# Mutating a minibinder against biphenyl 2,3-dioxygenase subunit beta

Our target was the beta subunit of biphenyl 2,3-dioxygenase, from Pseudomonadota.

Target sequence: MSEDAVREDAGVVSDDLRREIEAFYRTEILLLQGHRYRQWLELMDESIKYRVPVTTSTVNGLVAADDALGYYDEDLELLKARVAKLESKQSWVEQPTSRLRYFIQLLDLVHQPDGTIAASSNLLLYQHRWNLDQSFTGERNDVLMPIPGGFRLRSRLVVLDRQAFTEQGLSVFF

Starting minibinder: SEMEMLEMMEFELYMEMAALMEMIKMAKEAGDSKKLKKTIKMAQKVEMKMNKVIMMEMEVLKREKKAKGGGKKKQ

Computed backbone of the complex, before any changes:
């Protein structure tokens, strides 16, 4: 392997690898939009760290709160518990589930020294239920672990642009 | 326990939602748009409460995991 090839592997991913990562995110989007949460969990690495910081508004800005309700800071065991709670809610209500639409704009893909890939993206999630529309915008920062035939998500950090939803709770994954 | 209380609240909210879904169906069949709109607003409030209860259940689970393990897997 030439030194040039080694330098490229430390940086920007190839077009082919980008297409494979795009396919991973397409699969995830279809699972989440279809409320297929058990299958979505299969995309998670055993060491998953799934985080959505909760911030509070003050007169002059947002402040993160360690113990605020709505904070996602979950390993695989906790993610499975949250999925079970969401599935229980859905099975008890016969009304149509939320219509979810994910718009994910993949930004940077960067090889990591450990062989994983750092993937950043813009997030727009539209949720329609009843006659109420809600949108979420923010940034996702992922670490993807290559595996035979695809990837697993090893970590996700979602930084939402608005104060987190302490009074309402969250019923979606980002 | 706190978790049992939250799970009972979740079940009660589910039963309330089921009743509201039936009322929505009846209002739609009757063509009563005013009753339909009002009942949908009630269902939205119940669903927000359900989501909040689930969030509280997750917080209890996180606290229990932190207290038991302290991040260790020793038995």
């Amino acid at each position: 392997m030439s030194e040039d090839a080694v330098r490229e592997d430390a940086g920007v991913v190839s077009d082919d690898l980008r297409r494979e990562i795009e396919a991973f995110y397409r699969t995830e989007i279809l699972l989440l939009q279809g409320h297929r949460y058990r299958q979505w969990l299969e995309l998670m690495d055993e060491s998953i760290k799934y985080r959505v910081p909760v911030t509070t508004s003050t007169v002059n800005g947002l402040v993160a709160a360690d113990d605020a309700l709505g904070y996602y800071d979950e390993d695989l065991e906790l993610l499975k518990a949250r999925v079970a709670k969401l599935e229980s809610k859905q099975s008890w209500v016969e009304q149509p589930t939320s219509r979810l639409r994910y718009f994910i704009q993949l930004l940077d893909l960067v090889h990591q020294p450990d062989g994983t890939i750092a993937a950043s993206s813009n997030l727009l999630l539209y949720q329609h239920r009843w006659n109420l529309d809600q949108s979420f915008t923010g940034e996702r920062n992922d670490v993807l672990m290559p595996i035979p035939g695809g990837f697993r998500l090893r970590s996700r950090l979602v930084v939402l642009d608005r104060q987190a939803f302490t009074e309402q709770g969250l019923s979606v994954f980002f | 326990s706190e978790m049992e209380m939250l799970e009972m609240m979740e079940f009660e909210l589910y039963m309330e939602m089921a009743a509201l879904m039936e009322m929505i169906k009846m209002a739609k069949e009757a063509g009563d748009s005013k009753k339909l709109k009002k009942t949908i607003k009630m269902a939205q409030k119940v669903e927000m409460k359900m989501n909040k209860v689930i969030m509280m259940e997750m917080e209890v689970l996180k606290r229990e995991k932190k207290a038991k393990g302290g991040g260790k897997k020793k038995q």

Every structure here, and every gain, loss or tie, was computed rather than measured.

## E7F and Y14M

For the variant with E7F and Y14M, predicted binding was about the same as for the starting design, which remained the parent.

Both mutations sat in the binder's first helix. Glu7 had formed a salt bridge with the target's Lys85, which phenylalanine only grazed. The binder's Tyr14 had rested against target residues Trp92 and Val93 and hydrogen-bonded to the Trp92 backbone. Methionine gave up that bond, but still lay against Trp92 and also reached the target's Lys89. This suggested that neither lost polar contact was essential, although the mutations could have offset each other.

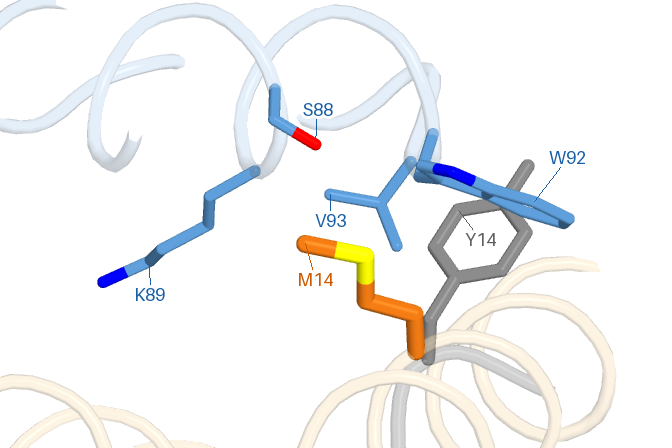
Y14M, with the old side chain in gray, the new one in orange, and target residues Ser88, Lys89, Trp92 and Val93 in blue. Only one of the repeated predictions is pictured each time, with dashes for its possible hydrogen bonds; only those that persist from model to model count as bonds in the text.

## E47D

Taken alone, E47D gave a variant predicted to bind more tightly than the parent, and it became the new parent.

In the binder's second helix, Glu47 had formed salt bridges with the target's Lys89 and Arg129 and a hydrogen bond to its Trp130. Aspartate kept the salt bridges and lay against Trp130 without the hydrogen bond. Why would a shorter side chain help? Perhaps it delivered the same charge to this basic patch with less flexibility to lose on binding.

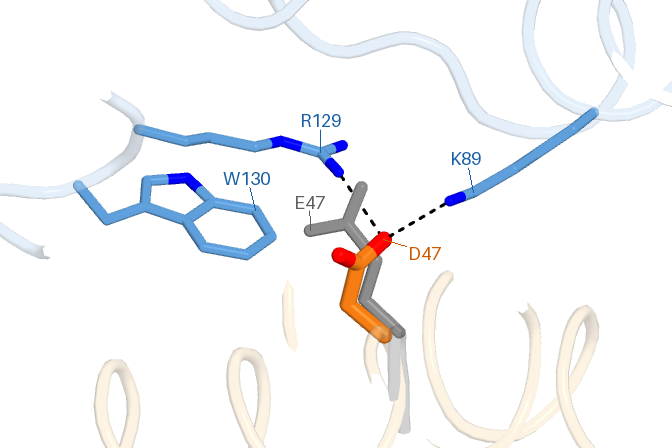
E47D beside target residues Lys89, Arg129 and Trp130.

## M21L

Next came M21L, and the computed verdict was neutral. The parent kept its methionine.

Met21, in the binder's first helix, had touched the target's Gln95 and Trp130. The shorter, branched leucine met the target's Val93 instead. One nonpolar side chain apparently served about as well as the other, even with different neighbours.

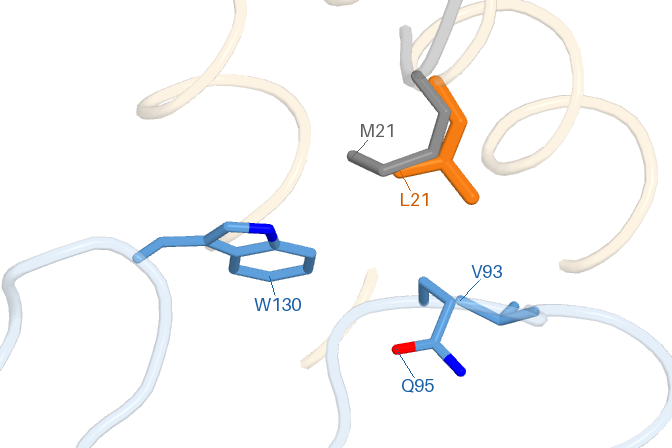
M21L with target residues Val93, Gln95 and Trp130.

## E57Q

Predicted engagement of the target by the E57Q variant was essentially unchanged, and the mutation was not carried forward.

Glu57, in the binder's second helix, had lain alongside the target's Lys85 and paired with its charge. Glutamine, similar in size but neutral, stayed there and made a hydrogen bond. The salt bridge from the binder's Glu7 to that lysine disappeared too, so charge pairing with Lys85 seemed to contribute little.

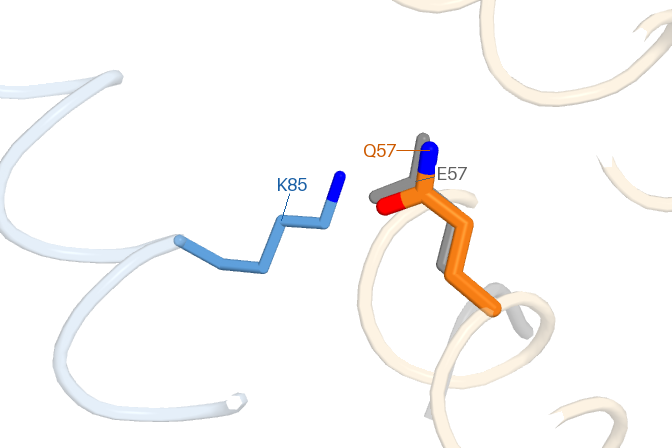
E57Q next to the target's Lys85.

## N51Y

For the N51Y variant, the modelled interface bound worse, so the parent stood.

Asn51 sat one helical turn from Asp47 in the binder, hydrogen-bonded to the target's Lys89 and touching its Gly169 and Leu170. Tyrosine reached further, adding the target's Leu86 and Ser171, but lost the hydrogen bond. Other contacts shifted as well: the binder's Phe11 left the target's Trp92, and its Ile40 left the target's Trp130. A bulky ring was probably a poor replacement for a small polar group beside a lysine.

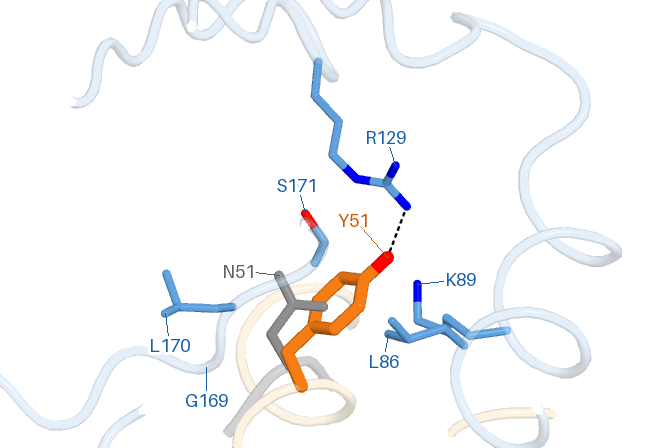
N51Y among target residues Leu86, Lys89, Arg129, Gly169, Leu170 and Ser171.

## M15S, N51V and M58V

Taken together, M15S, N51V and M58V were predicted to make binding far weaker than the parent's, and none was kept.

This variant could not be placed reliably on the target, so we had only the old contacts to reason from. The binder's Met15 had no consistent partner. Valine at 51 could not reproduce the hydrogen bond to the target's Lys89, and valine at 58 lacked the reach of methionine, which had nestled among the target's Leu78, Ala81 and Arg82. Valine is also a weak helix former. Any of these changes might have contributed.

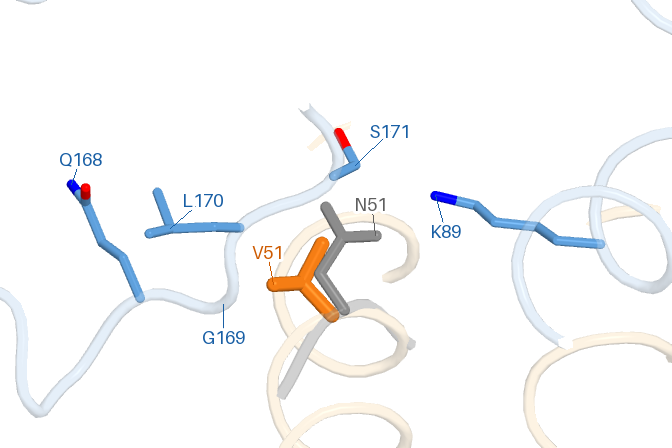
N51V, with the variant laid onto the earlier design's pose, near target residues Lys89, Gln168, Gly169, Leu170 and Ser171.

## K52E

For K52E, the computed verdict was a tie, leaving the parent as it was.

Lys52, in the binder's second helix, had only brushed the target's Thr166, Glu167 and Gly169. Glutamate made similarly faint contact with the target's Gln168. Reversing the charge presumably mattered little because neither side chain engaged this loop closely.

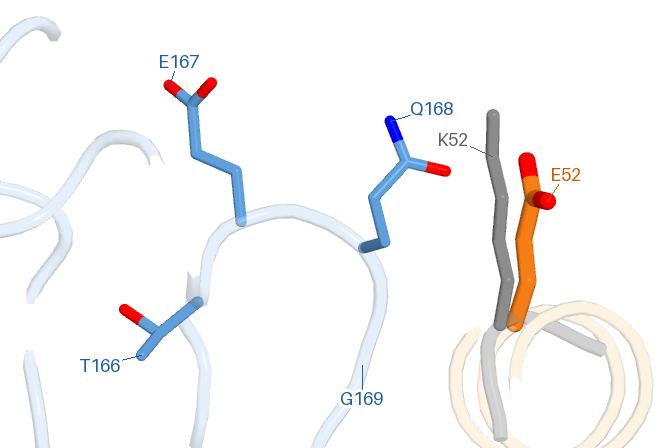
K52E alongside target residues Thr166, Glu167, Gln168 and Gly169.

## N51L, K62Y and K65E

With N51L, K62Y and K65E, predicted engagement of the target waned sharply, and the variant was dropped.

No trustworthy bound arrangement emerged. Leucine at binder position 51 had no polar group to offer the target's Lys89. Further along the second helix, the binder's Lys62 had leaned on the target's Leu78, and its Lys65 had formed salt bridges with the target's Asp75 and Glu77. Glutamate at 65 would have faced those acids with a like charge. Repulsion there and the missing hydrogen bond at 51 were both plausible causes, but the three mutations could not be separated.

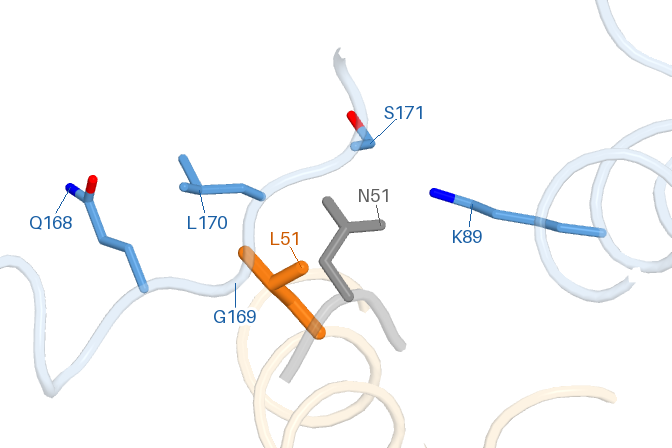
N51L, with the variant superimposed on the earlier design's pose, beside target residues Lys89, Gln168, Gly169, Leu170 and Ser171.

## M15L and M58Y

For the variant with M15L and M58Y, the interface was predicted to bind worse, and neither mutation was retained.

The binder settled into a different pose. Its Tyr58 lay against the target's Lys80, Ala81 and Ala84, whereas Met58 had met Leu78, Ala81 and Arg82 on that same target helix. Binder position 15 made no lasting contact as either methionine or leucine. That made the tyrosine the likelier cause, perhaps because its rigid ring could not fit where flexible methionine had.

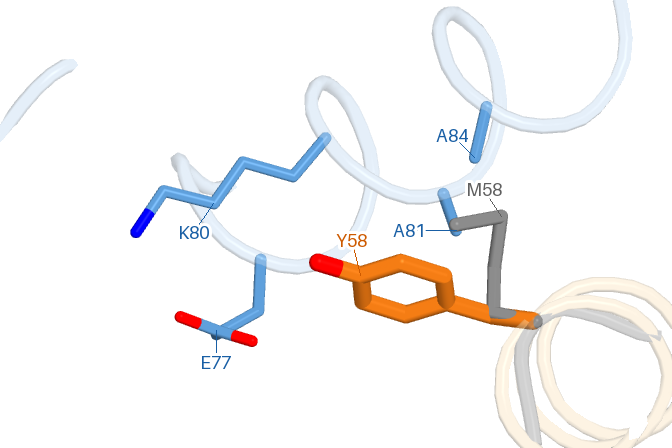
M58Y, with the old binder laid onto the new pose, near target residues Glu77, Lys80, Ala81 and Ala84.

## M21Q and N51D

Taken as a pair, M21Q and N51D gave tighter predicted binding, and this variant became the parent.

At binder position 51, aspartate was about the size of asparagine but carried a negative charge. The hydrogen bond to the target's Lys89 gave way to salt bridges with Lys89 and Arg129, plus a hydrogen bond to the target's Ser171. The binder's Asp47 and Asp51 now shared the same basic patch.

Meanwhile, the binder's Gln21 traded methionine's contacts with the target's Gln95 and Trp130 for a hydrogen bond to the target backbone at Glu94. Trp130 gained a contact with the binder's Ile24 and a hydrogen bond with its Asp47. The added charge was an attractive explanation, though neither mutation was tested alone.

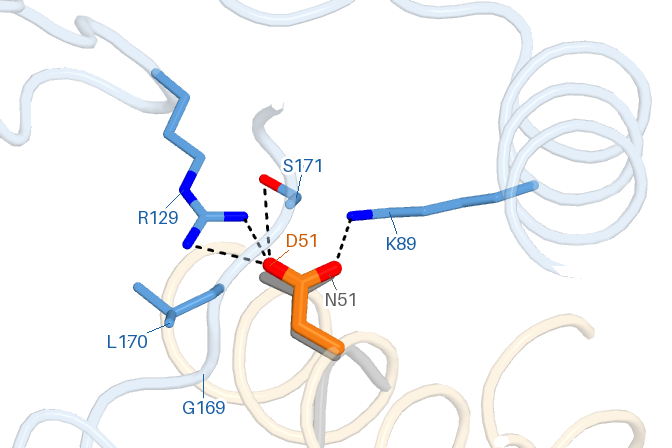
N51D with target residues Lys89, Arg129, Gly169, Leu170 and Ser171.

## E57I and M58W

Then came E57I with M58W. The computed verdict was a large loss, and both were discarded.

The variant's placement was too uncertain to assign new contacts. Isoleucine at binder position 57 could offer the target's Lys85 neither glutamate's salt bridge nor the hydrogen bond that glutamine had made. Tryptophan at 58 may have been too bulky for methionine's place among the target's Leu78, Ala81 and Arg82. Either or both could have been responsible.

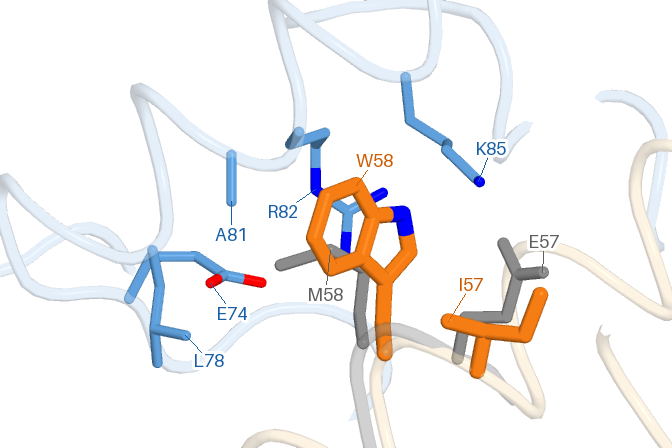
M58W and E57I with target residues Glu74, Leu78, Ala81, Arg82 and Lys85.

## E57V and M58R

Modelled engagement by the variant with E57V and M58R fell steeply, so the parent was unchanged.

Again, no dependable pose was found. Valine at binder position 57 removed a polar partner for the target's Lys85. Arginine at 58 would have brought a positive charge into a partly nonpolar site beside the target's own Arg82. That looked like a chemical mismatch, although the valine could also have accounted for the loss.

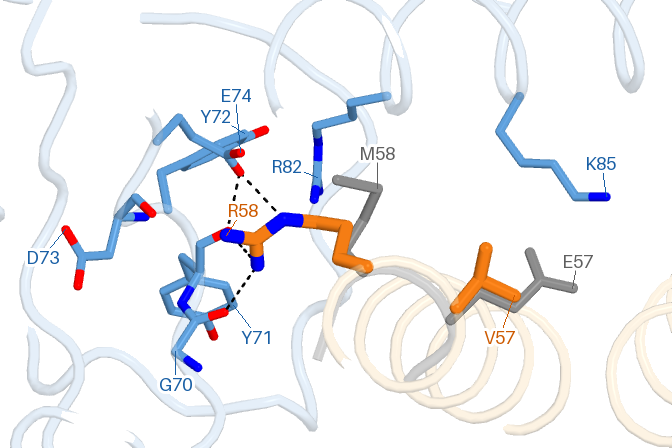
M58R and E57V with target residues Gly70, Tyr71, Tyr72, Asp73, Glu74, Arg82 and Lys85.

## M55S and K65N

For the variant with M55S and K65N, predicted binding was little different, and neither mutation went forward.

In the binder's second helix, Met55 had only skimmed the target's Thr166, and serine was just as marginal beside the target's Gly169 and Leu170. At binder position 65, asparagine replaced the salt bridges to the target's Asp75 and Glu77 with a hydrogen bond to Asp75. A neutral polar group thus seemed acceptable beside these acids, at least in this pairing.

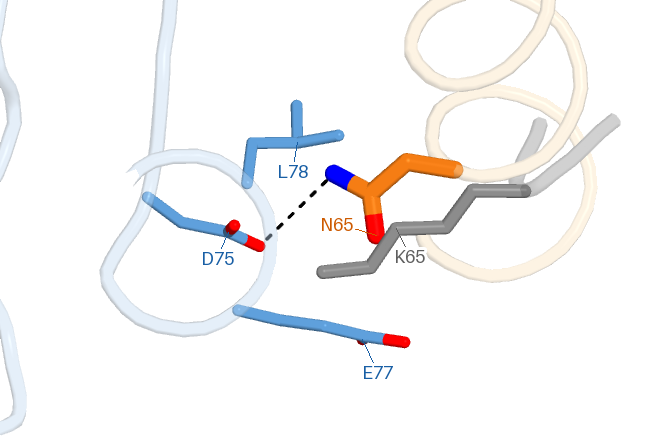
K65N beside target residues Asp75, Glu77 and Leu78.

## M55Q, K62R and K68R

Taken together, M55Q, K62R and K68R were predicted to tighten binding, and all three passed into the new parent.

Each added a polar contact from the binder's second helix. Where methionine had hardly engaged, Gln55 lay against the target's Tyr71 and hydrogen-bonded to its backbone. The binder's Arg62 kept lysine's contacts with the target's Asp73 and Leu78 and added a hydrogen bond to the target backbone at Gly70. At binder position 68, lysine had lacked a stable partner, but arginine formed a salt bridge with the target's Glu77. Long side chains with hydrogen-bonding tips seemed to suit this stretch of accessible backbone and acids, though no single mutation could be credited.

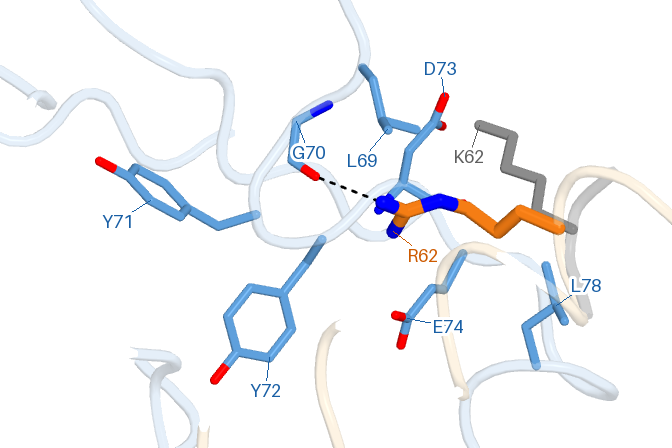
K62R among target residues Leu69, Gly70, Tyr71, Tyr72, Asp73, Glu74 and Leu78.

## I24V and D47N

For I24V with D47N, the computed verdict was a loss, and the parent was retained.

The binder's Ile24 had touched the target's Trp130, and the smaller valine no longer held that contact. At binder position 47, asparagine still rested against Trp130 and hydrogen-bonded to the target's Lys89. However, the salt bridges to target residues Lys89 and Arg129 were gone, as was the hydrogen bond to Trp130. Losing the charge probably hurt, and thinner packing around the tryptophan may have added to it.

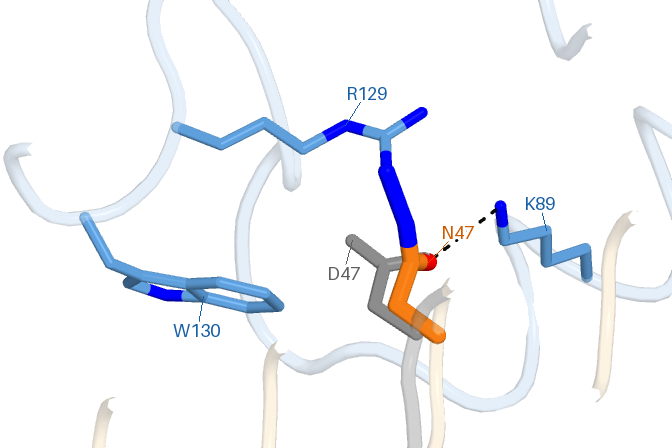
D47N next to target residues Lys89, Arg129 and Trp130.

## E47D, M21Q, N51D, M55Q, K62R and K68R together

The best design carried these six mutations. Its predicted binding was far better than the starting design's, and its interface was modelled with confidence.

Final sequence: SEMEMLEMMEFELYMEMAALQEMIKMAKEAGDSKKLKKTIKMAQKVDMKMDKVIQMEMEVLRREKKARGGGKKKQ

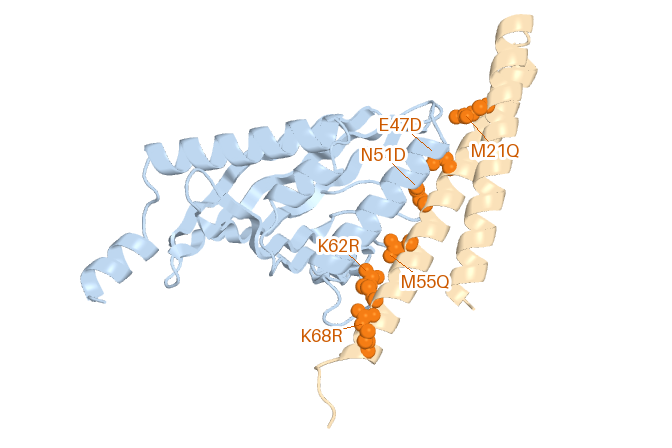
The whole final complex, with the target in pale blue, the binder in pale orange, and side chains that differ from the start as orange spheres.

So what did this target want from a binder? The predictions favored short, acidic side chains at binder positions 47 and 51, facing the target's Lys89 and Arg129, with the cleanest evidence at 47. Nearby, the favored design covered the target's Trp92, Val93 and Trp130 with largely nonpolar binder residues: Tyr14, Met17, Ile24, Ile40, Ala43 and Met50. Further along the second helix, the predictions favored keeping flexible methionine at 58 against the target's Leu78, Ala81 and Arg82. They also favored the combination of glutamine at 55 and arginine at 62 and 68, bonding to the target's backbone and Glu77, alongside the binder's existing Lys65.

Some changes appeared tolerable, including leucine at binder position 21, glutamate at 52 and neutral polar residues at 57 and 65. The predictions argued against tyrosine at 51. With less certainty, because the mutations came in groups, they also argued against aliphatic residues at 51 or 57, replacing methionine at 58, an acid at 65, and neutralizing 47 while shortening 24.